# Holo-[acyl-carrier-protein] synthase and a helical minibinder: a study in molecular recognition

The target was a bacterial holo-[acyl-carrier-protein] synthase, and the binder was an 88-residue minibinder.

Target sequence: MAVIGVGIDVCDLDRFAASMERTPGLRDRLFTPAEAARPLASLAARFAAKEALAKALGAPAGLAWHDAEVFSEESGRPRFDLRGTVRARADQLGVVHVHVSLSHDAGIASAVVVLES

Starting binder sequence: MSDDDDIDGFSWDAIDNRDRMLAMLAVAMRAIVRLFVDLGLLDRDVRARIIDLLEAQMNRQFRDPENRRIAKEEIKEFRDYLHREFDR

Backbone model:
Amino acid sequence: MAVIGVGIDVCDLDRFAASMERTPGLRDRLFTPAEAARPLASLAARFAAKEALAKALGAPAGLAWHDAEVFSEESGRPRFDLRGTVRARADQLGVVHVHVSLSHDAGIASAVVVLES
Amino acid sequence: MSDDDDIDGFSWDAIDNRDRMLAMLAVAMRAIVRLFVDLGLLDRDVRARIIDLLEAQMNRQFRDPENRRIAKEEIKEFRDYLHREFDR
Repeated sequence: MAVIGVGIDVCDLDRFAASMERTPGLRDRLFTPAEAARPLASLAARFAAKEALAKALGAPAGLAWHDAEVFSEESGRPRFDLRGTVRARADQLGVVHVHVSLSHDAGIASAVVVLES
Repeated sequence: MSDDDDIDGFSWDAIDNRDRMLAMLAVAMRAIVRLFVDLGLLDRDVRARIIDLLEAQMNRQFRDPENRRIAKEEIKEFRDYLHREFDR
């Protein structure tokens, strides 16, 4: 296994909830329609996952939020579906596999992303 | 993701409460262990890099010197735990 990039992020659920209430369009800006209906804790974890992914990709300018969609496999395991700007960056780096782990508890959501060639 | 300054309402660097810092560390560490177990990412160099990134993120978020010291101690204990669980 050849690791190309690694990222980690955490999201405070109370602060995340406050931001969503304060800015009504923010949810639709951050999340695809498929993601947006999920509960707050799930959305916070997905936000952390997208931030961790961006860090793993070297934090380039111009990555679009909707180009990195998080979905759940039948097992419940989270996965990224990468498209557009995010797919282009991943391809530029030679990424073949994207691994993500999510957790939340005690008002905190977290994500770890590993990019493998 | 994008360079988006209008999402500053959940900036991590405003959290300098010790109990919250410890909760964030515990949650992140649990996610890291789950990744290592579920995906078999047991290469020592990969584990070390992920832990270094956690420490770097905690240093960016927590500015109080005592909180930073405590976070460093917690991360050291986590490294020792991982060594015992995944190294020979």

Both the structures and the outcomes described here were computed by a structure prediction model, and no experiment has confirmed any of them.

## Helix 1 and the N-terminal tail

The first mutant carried R30L. Arg30 sat on the binder's helix 1, where its positive charge formed a salt bridge with the target's Asp105. After R30L, the binder was predicted to hold on to the target far more loosely than the starting design did, so the edit was dropped. The model gave no dependable placement for the mutant, so the contacts of Leu30 cannot be read. A likely reason for the loss is that leucine, being uncharged, cannot pair with an aspartate.

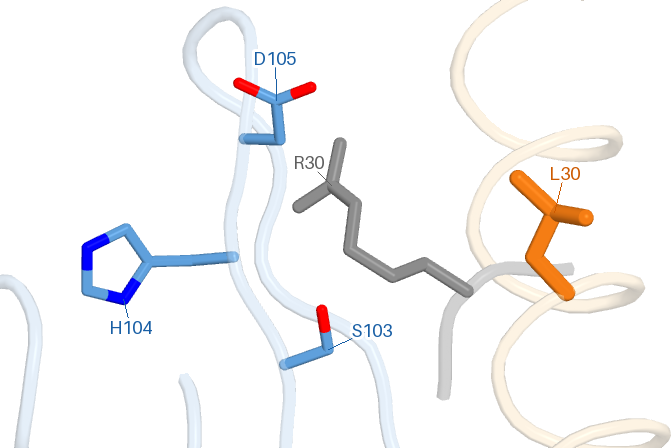
Close-up of R30L, with the old side chain in gray, the new one in orange and the target's Ser103, His104 and Asp105 in blue. The close-ups each come from a single predicted structure, whose polar contacts are dashed; the text follows the consensus of the predictions, so the two can differ.

The next mutant carried S2A, in the loop that begins the binder. Ser2 made only light contact with the target's Leu63 and Trp65. Engineered into the starting design, the S2A mutation was predicted to leave binding to the target about the same, and it was not carried forward. Ala2 still grazed Leu63, while the binder's Trp12 moved its contact from the target's Val10 to Arg15. A side chain that touched so little probably had little to lose.

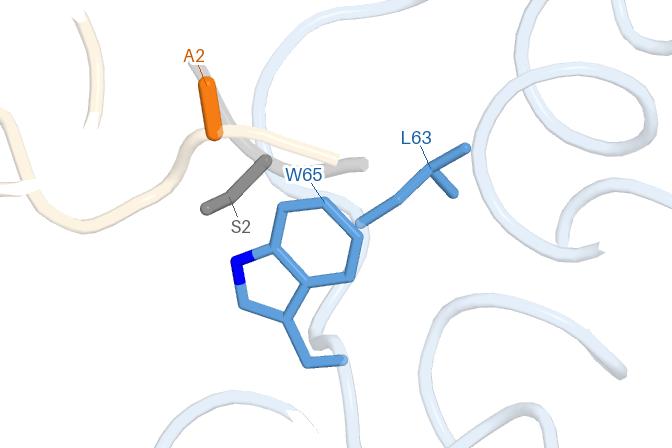
Close-up of S2A, with the target's Leu63 and Trp65.

S2A then returned together with M24I. Met24, on helix 1, lay against the target's Val10 and Ile108, two hydrophobic residues. The S2A/M24I variant was scored, and the predicted verdict was inconsequential: it ranked level with the starting design, which stayed in place. Ile24 touched the same two target residues as Met24 had, and Ala2 lost its steady contact. Exchanging one hydrophobic side chain for another probably preserved the character of the contact at position 24.

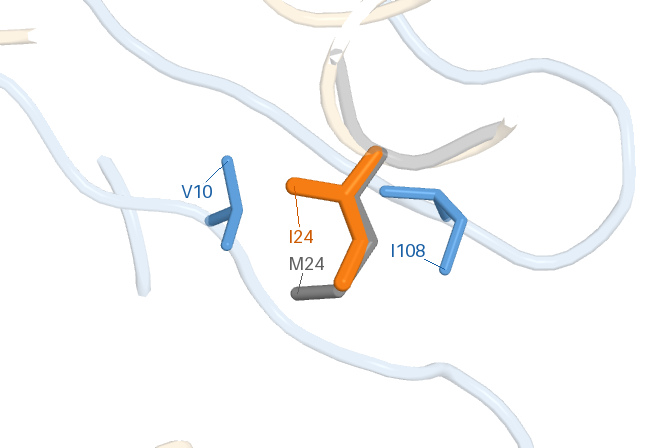
Close-up of M24I, with the target's Val10 and Ile108.

## The loop before helix 1 and its neighbors

The next mutant carried F10G. Phe10 stood in the loop leading into helix 1 and touched the target's Arg15, Phe16, Ser19, Leu26 and Phe47. Relative to the starting design, F10G was predicted to strengthen the association with the target, and the mutant became the best design so far. Gly10 has no side chain and made no steady contact. Elsewhere, the binder's Val27 gained the target's His104 and Ile50 gained Val112, while Trp12 lost Val10. These small exchanges do not explain why giving up so broad a contact should help.

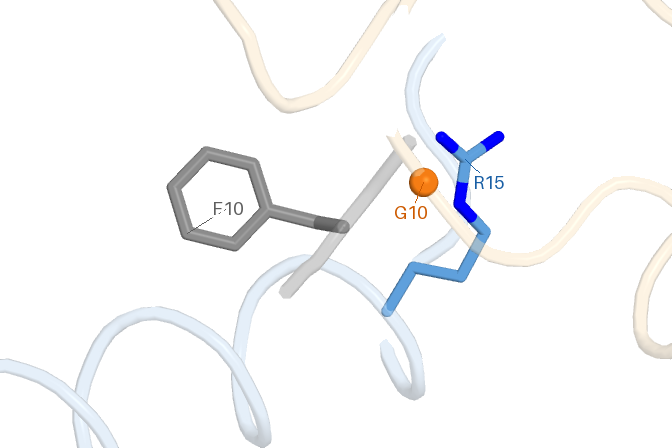
Close-up of F10G, with the old binder laid onto the new pose and the target's Arg15 shown.

A double mutant followed, D4E/L54A. Asp4, in the N-terminal loop, lay against the target's Trp65, and Leu54, on helix 2, lay against the target's Ile8. After D4E/L54A, the binder was predicted to hold on to the target far more loosely than the best design so far, which was kept. The predicted placement was too uncertain to give contacts for either new residue. Alanine offers less hydrophobic surface than leucine, which may have contributed, but the two edits were never separated and the loss cannot be assigned to one of them.

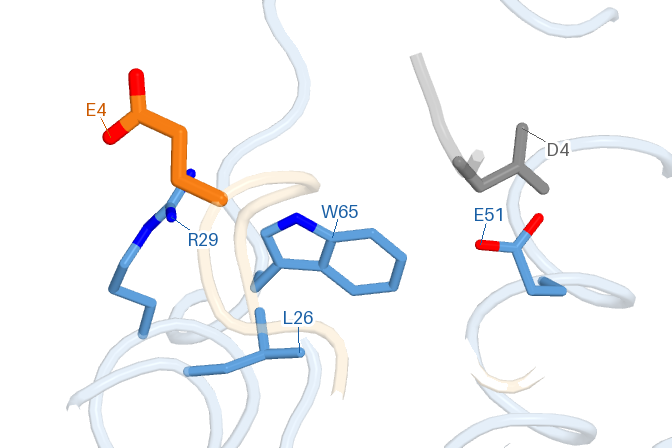
Close-up of D4E, with the variant laid onto the earlier design's pose and the target's Leu26, Arg29, Glu51 and Trp65 shown.

## The arginines of helix 1

The next mutant joined R20Q to A28G, both on helix 1. The binder's Arg20 formed salt bridges with the target's Asp12 and Asp14, its side chain hydrogen-bonded to the backbone of Ala106, and it also touched Ile108. Ala28 made slight contact with Ile8, Val10 and Ser110. Engineered into the best design so far, the R20Q/A28G pair was predicted to leave binding about the same, and it was not kept. Gln20 made no steady contact, Gly28 grazed Ile8 and Val112, and the binder shifted on the target. New contacts by the binder's Asp6 and Ile7 may have offset the lost charge pairing, though the pair cannot show what either edit did alone.

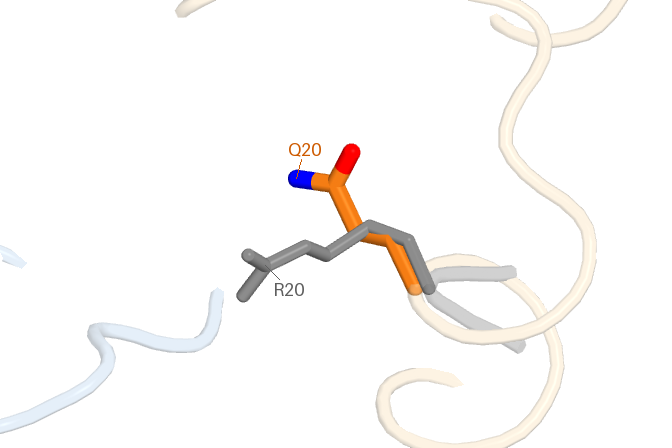
Close-up of R20Q, with the old binder laid onto the new pose and no target residue near enough to be drawn.

Position 30 was then revisited with R30H. Arg30 still held its salt bridge with the target's Asp105. The R30H variant was scored, and the predicted verdict was detrimental: it ranked plainly below the best design so far, which stayed unchanged. His30 made no steady contact, and the binder shifted. Its Asp8 gained a salt bridge with the target's Arg15, but Arg20 lost its own with Asp12. Histidine is shorter than arginine and often uncharged, so it was probably a poor partner for Asp105.

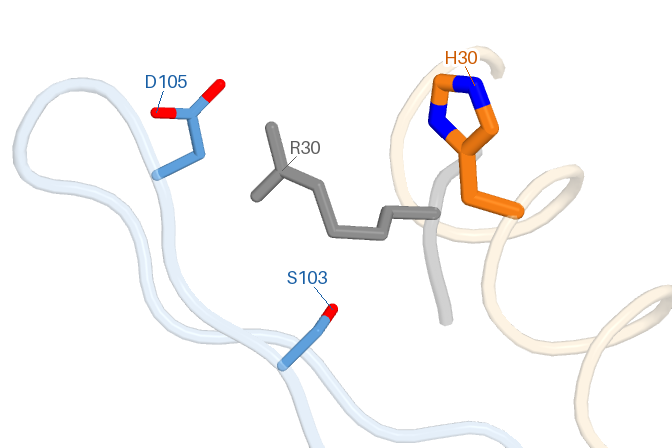
Close-up of R30H, with the target's Ser103 and Asp105.

## Loop positions and the helix ends

The next mutant carried W12F/L39M. Trp12, in the loop before helix 1, had no steady contact with the target by this point, whereas Leu39, near the end of helix 1, touched the target's His99. Relative to the best design so far, W12F/L39M was predicted to strengthen the association with the target, and the pair was carried forward. Phe12 also made no steady contact, but Met39 reached Val114 and Glu116 as well as His99. The wider contact of the long, flexible methionine may have helped, yet the edits arrived together and neither can be given the credit.

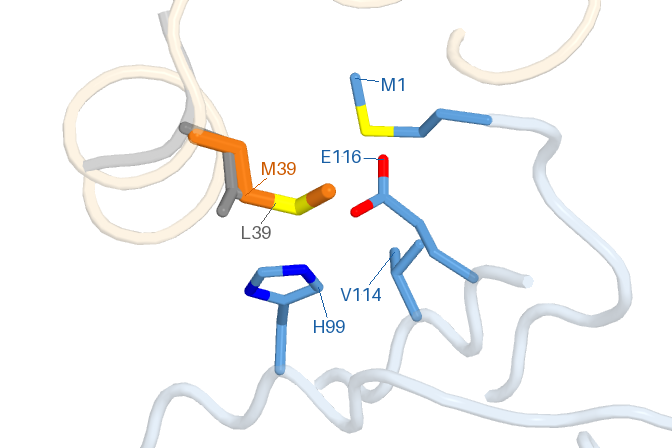
Close-up of L39M, with the target's Met1, His99, Val114 and Glu116.

M1V/I50L came next. The binder's Met1, at the start of the N-terminal loop, lay against the target's Lys50, Leu63 and Trp65, while Ile50, on helix 2, touched Val6 and Val112. After M1V/I50L, the binder was predicted to hold on to the target far more loosely than the best design so far, which was retained. Val1 lost all steady contact, whereas Leu50 kept both of its valines. This hints that the shorter side chain at position 1 did the harm, but no variant tested either edit alone.

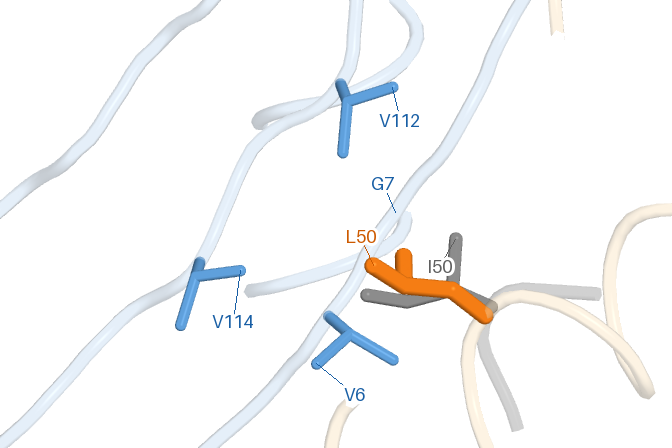
Close-up of I50L, with the target's Val6, Gly7, Val112 and Val114.

## The small residue at position 31

The next mutant carried A31R. Ala31, on helix 1, was a small residue whose backbone hydrogen-bonded to the target's Ser101. Engineered into the best design so far, the A31R mutation was predicted to loosen binding to the target plainly, and it was rejected. Arg31 was not short of contacts: it hydrogen-bonded to Ser101 and Ser103 and lay against Ser101, Leu102 and Val112. The binder shifted, however, and its Met24 lost the target's Ile108. A large, charged side chain was probably hard to fit where alanine had been.

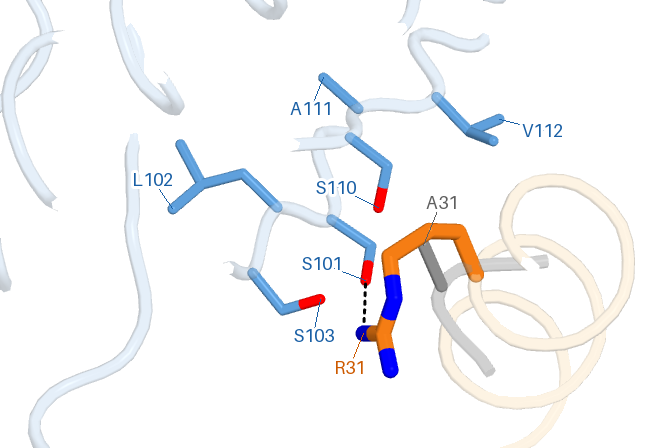
Close-up of A31R, with the target's Ser101, Leu102, Ser103, Ser110, Ala111 and Val112.

The same position was then changed the other way, in A31G/L54K. Ala31 again offered its backbone hydrogen bond to the target's Ser101, and the binder's Leu54, on helix 2, touched Ile8. The A31G/L54K variant was scored, and the predicted verdict was strongly detrimental: it fell far below the best design so far, which stood. The model could not place this mutant reliably, so neither new residue has readable contacts. Lysine's charge is poorly suited to a hydrophobic neighbor such as Ile8, and glycine can loosen a helix, but the shares of the two edits remain unknown.

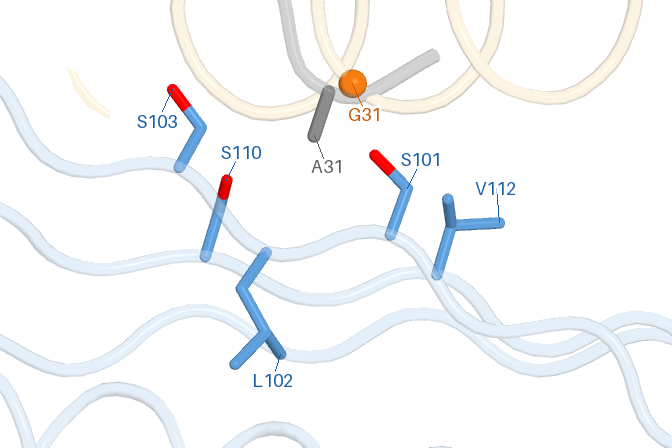
Close-up of A31G, with the target's Ser101, Leu102, Ser103, Ser110 and Val112.

## Helix 2 and the acidic tail

The next mutant carried M58L. Met58, on helix 2, had no steady contact with the target. Relative to the best design so far, M58L was predicted to strengthen the association with the target, and it was carried forward. Leu58 lay against the target's Ile8, and the binder shifted, so that its Ile32 touched Val112 and its Asp38 touched Arg77. The new hydrophobic contact between leucine and isoleucine is a plausible source of the gain, although the shift changed other contacts too.

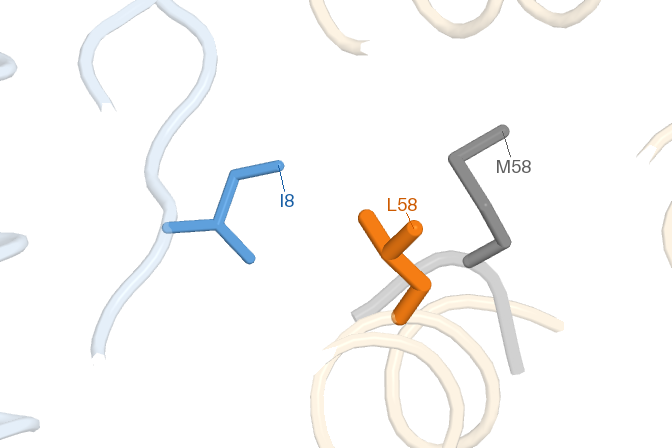
Close-up of M58L, with the old binder laid onto the new pose and the target's Ile8 shown.

D3A followed, in the acidic stretch of the N-terminal loop. Asp3 made no steady contact with the target. After D3A, the binder was predicted to hold on to the target about as tightly as the best design so far, which was kept. Ala3 made no steady contact either, and only small gains appeared elsewhere, with the binder's Met1 touching Ala54 and its Ala31 touching Ser110. A side chain away from the target probably had little influence, charged or not.

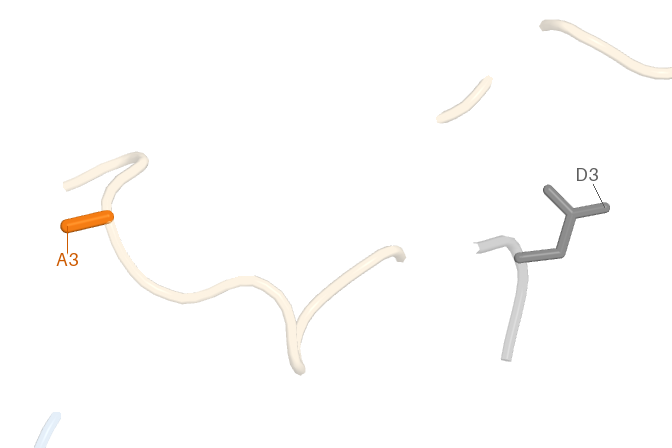
Close-up of D3A, with the old binder laid onto the new pose and no target residue near enough to be drawn.

## The face of helix 1 against the target's strands

The next mutant carried V27A. Val27, on helix 1, lay against the target's Ser103, Asp105 and Ile108. Engineered into the best design so far, the V27A mutation was predicted to loosen binding to the target greatly, and it was discarded. Ala27 made only faint contact with Ser103, Asp105 and Ser110 and lost Ile108. Alanine is smaller than valine and probably left this part of the interface underfilled.

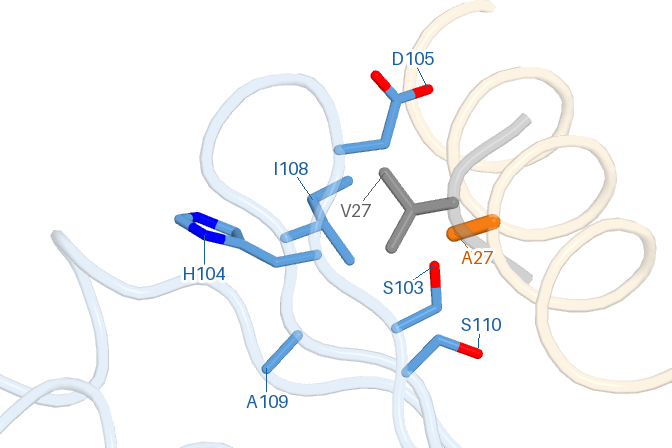
Close-up of V27A, with the target's Ser103, His104, Asp105, Ile108, Ala109 and Ser110.

M24V returned to a neighboring part of the same helix. The binder's Met24 touched the target's Val10 and Ile108, as it had at the start. The M24V variant was scored, and the predicted verdict was inconsequential: it ranked level with the best design so far, which was not replaced. Val24 kept both contacts. As with isoleucine earlier, a hydrophobic side chain probably sufficed here.

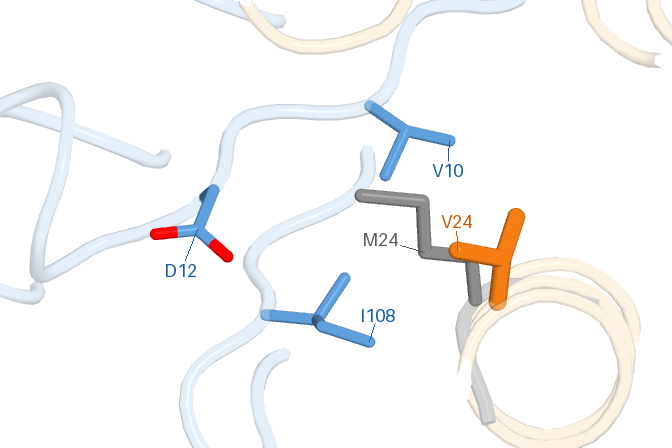
Close-up of M24V, with the target's Val10, Asp12 and Ile108.

The next mutant carried R20Y. In the best design so far, the side chain of Arg20 formed a salt bridge with the target's Asp12, hydrogen-bonded to the backbone of Ala106 and Gly107, and touched Ile108. Relative to that design, R20Y was predicted to weaken the association with the target greatly, and it was not kept. Tyr20 lay against Val10 instead, and the binder shifted, costing Met24 and Val27 their contacts with Ile108. Lost charge alone is an incomplete account, because R20Q/A28G had ranked level without it. The bulky aromatic ring may have added a problem of its own.

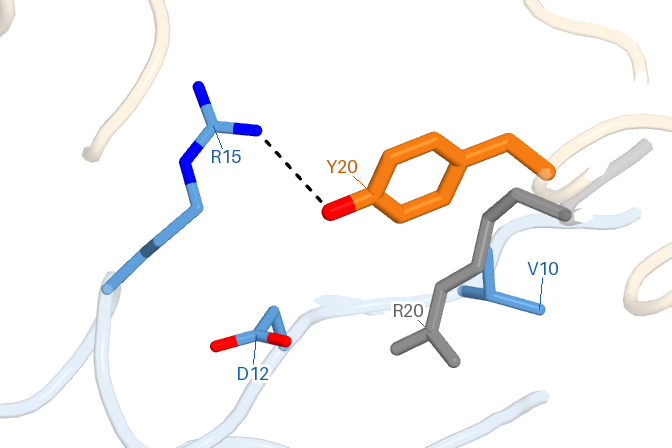
Close-up of R20Y, with the old binder laid onto the new pose and the target's Val10, Asp12 and Arg15 shown.

## The tail and helix 1 once more

D5S came next, again in the acidic N-terminal loop. Asp5 had no steady contact with the target. After D5S, the binder was predicted to hold on to the target about as tightly as the best design so far, which remained in place. Ser5 made no steady contact, although the binder's neighboring Asp6 gained a salt bridge with the target's Arg29. As at position 3, a residue away from the target probably mattered little.

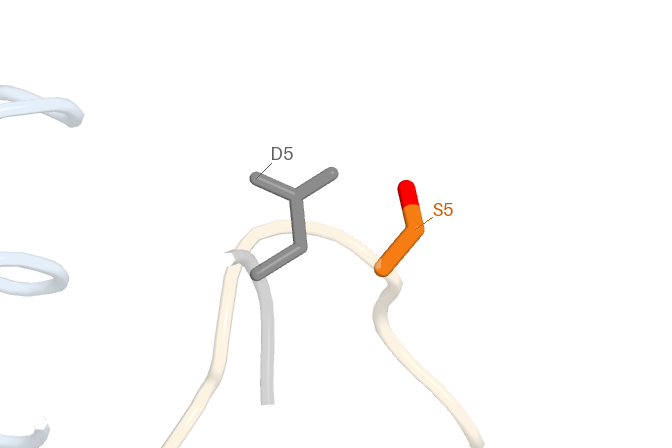
Close-up of D5S, with the old binder laid onto the new pose and no target residue near enough to be drawn.

The next mutant carried A23Q. Ala23, on helix 1, only grazed the target's Ile108. Engineered into the best design so far, the A23Q mutation was predicted to tighten binding to the target, and it was adopted. Gln23 made light contact with Ala106 as well as Ile108. The longer side chain may have contributed a little, but so small a change in contacts does not fully explain the gain.

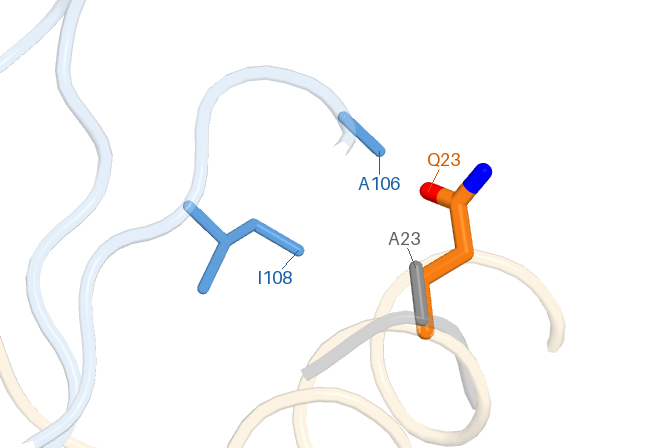
Close-up of A23Q, with the target's Ala106 and Ile108.

That mutant was the overall best. It combined F10G, W12F/L39M, M58L and A23Q, and was predicted to bind far more strongly than the starting design.

Final binder sequence: MSDDDDIDGGSFDAIDNRDRMLQMLAVAMRAIVRLFVDMGLLDRDVRARIIDLLEAQLNRQFRDPENRRIAKEEIKEFRDYLHREFDR

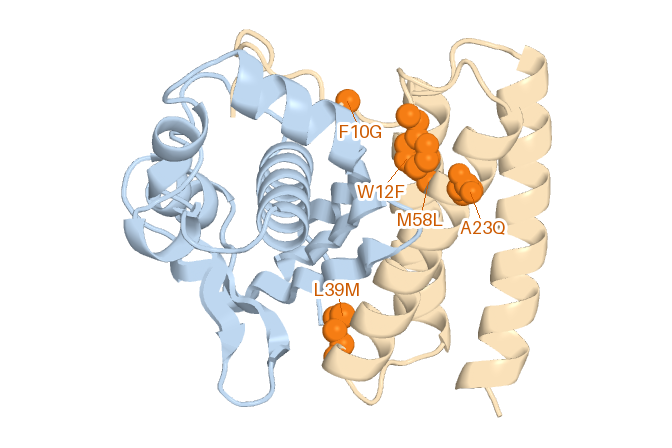
The whole final complex, with the target in pale blue, the binder in pale orange and the side chains that differ from the start as orange spheres.

## What this target wants from a binder

The predictions favor a helix 1 that meets the target's strands with a few well-matched residues. Position 30 called for arginine opposite the target's Asp105, since both leucine and histidine ranked lower. Position 27 needed more bulk than alanine, and valine served. Position 24 accepted methionine, isoleucine or valine, so a hydrophobic side chain appeared to be enough. Position 31 favored a small residue: arginine was worse, while glycine was tried only beside L54K.

Position 20 is less settled. Arginine paired with the target's Asp12 in the final design and tyrosine was far worse, but glutamine, tried with A28G, ranked level. At position 23, glutamine was favored over alanine.

On helix 2, leucine at position 58 was favored, touching the target's Ile8. Leucine at position 54 seems worth keeping, because both pairs that replaced it fell far behind, though neither isolated it. The same caution applies to Met1, which was lost only alongside I50L, and to the gain from W12F/L39M.

In the N-terminal loop, positions 2, 3 and 5 tolerated change, and glycine was favored over phenylalanine at position 10 despite the contacts given up. The predictions therefore advise against judging an edit by its contact area alone, against removing the charge at position 30, and against placing a large side chain at position 31 or an aromatic one at position 20.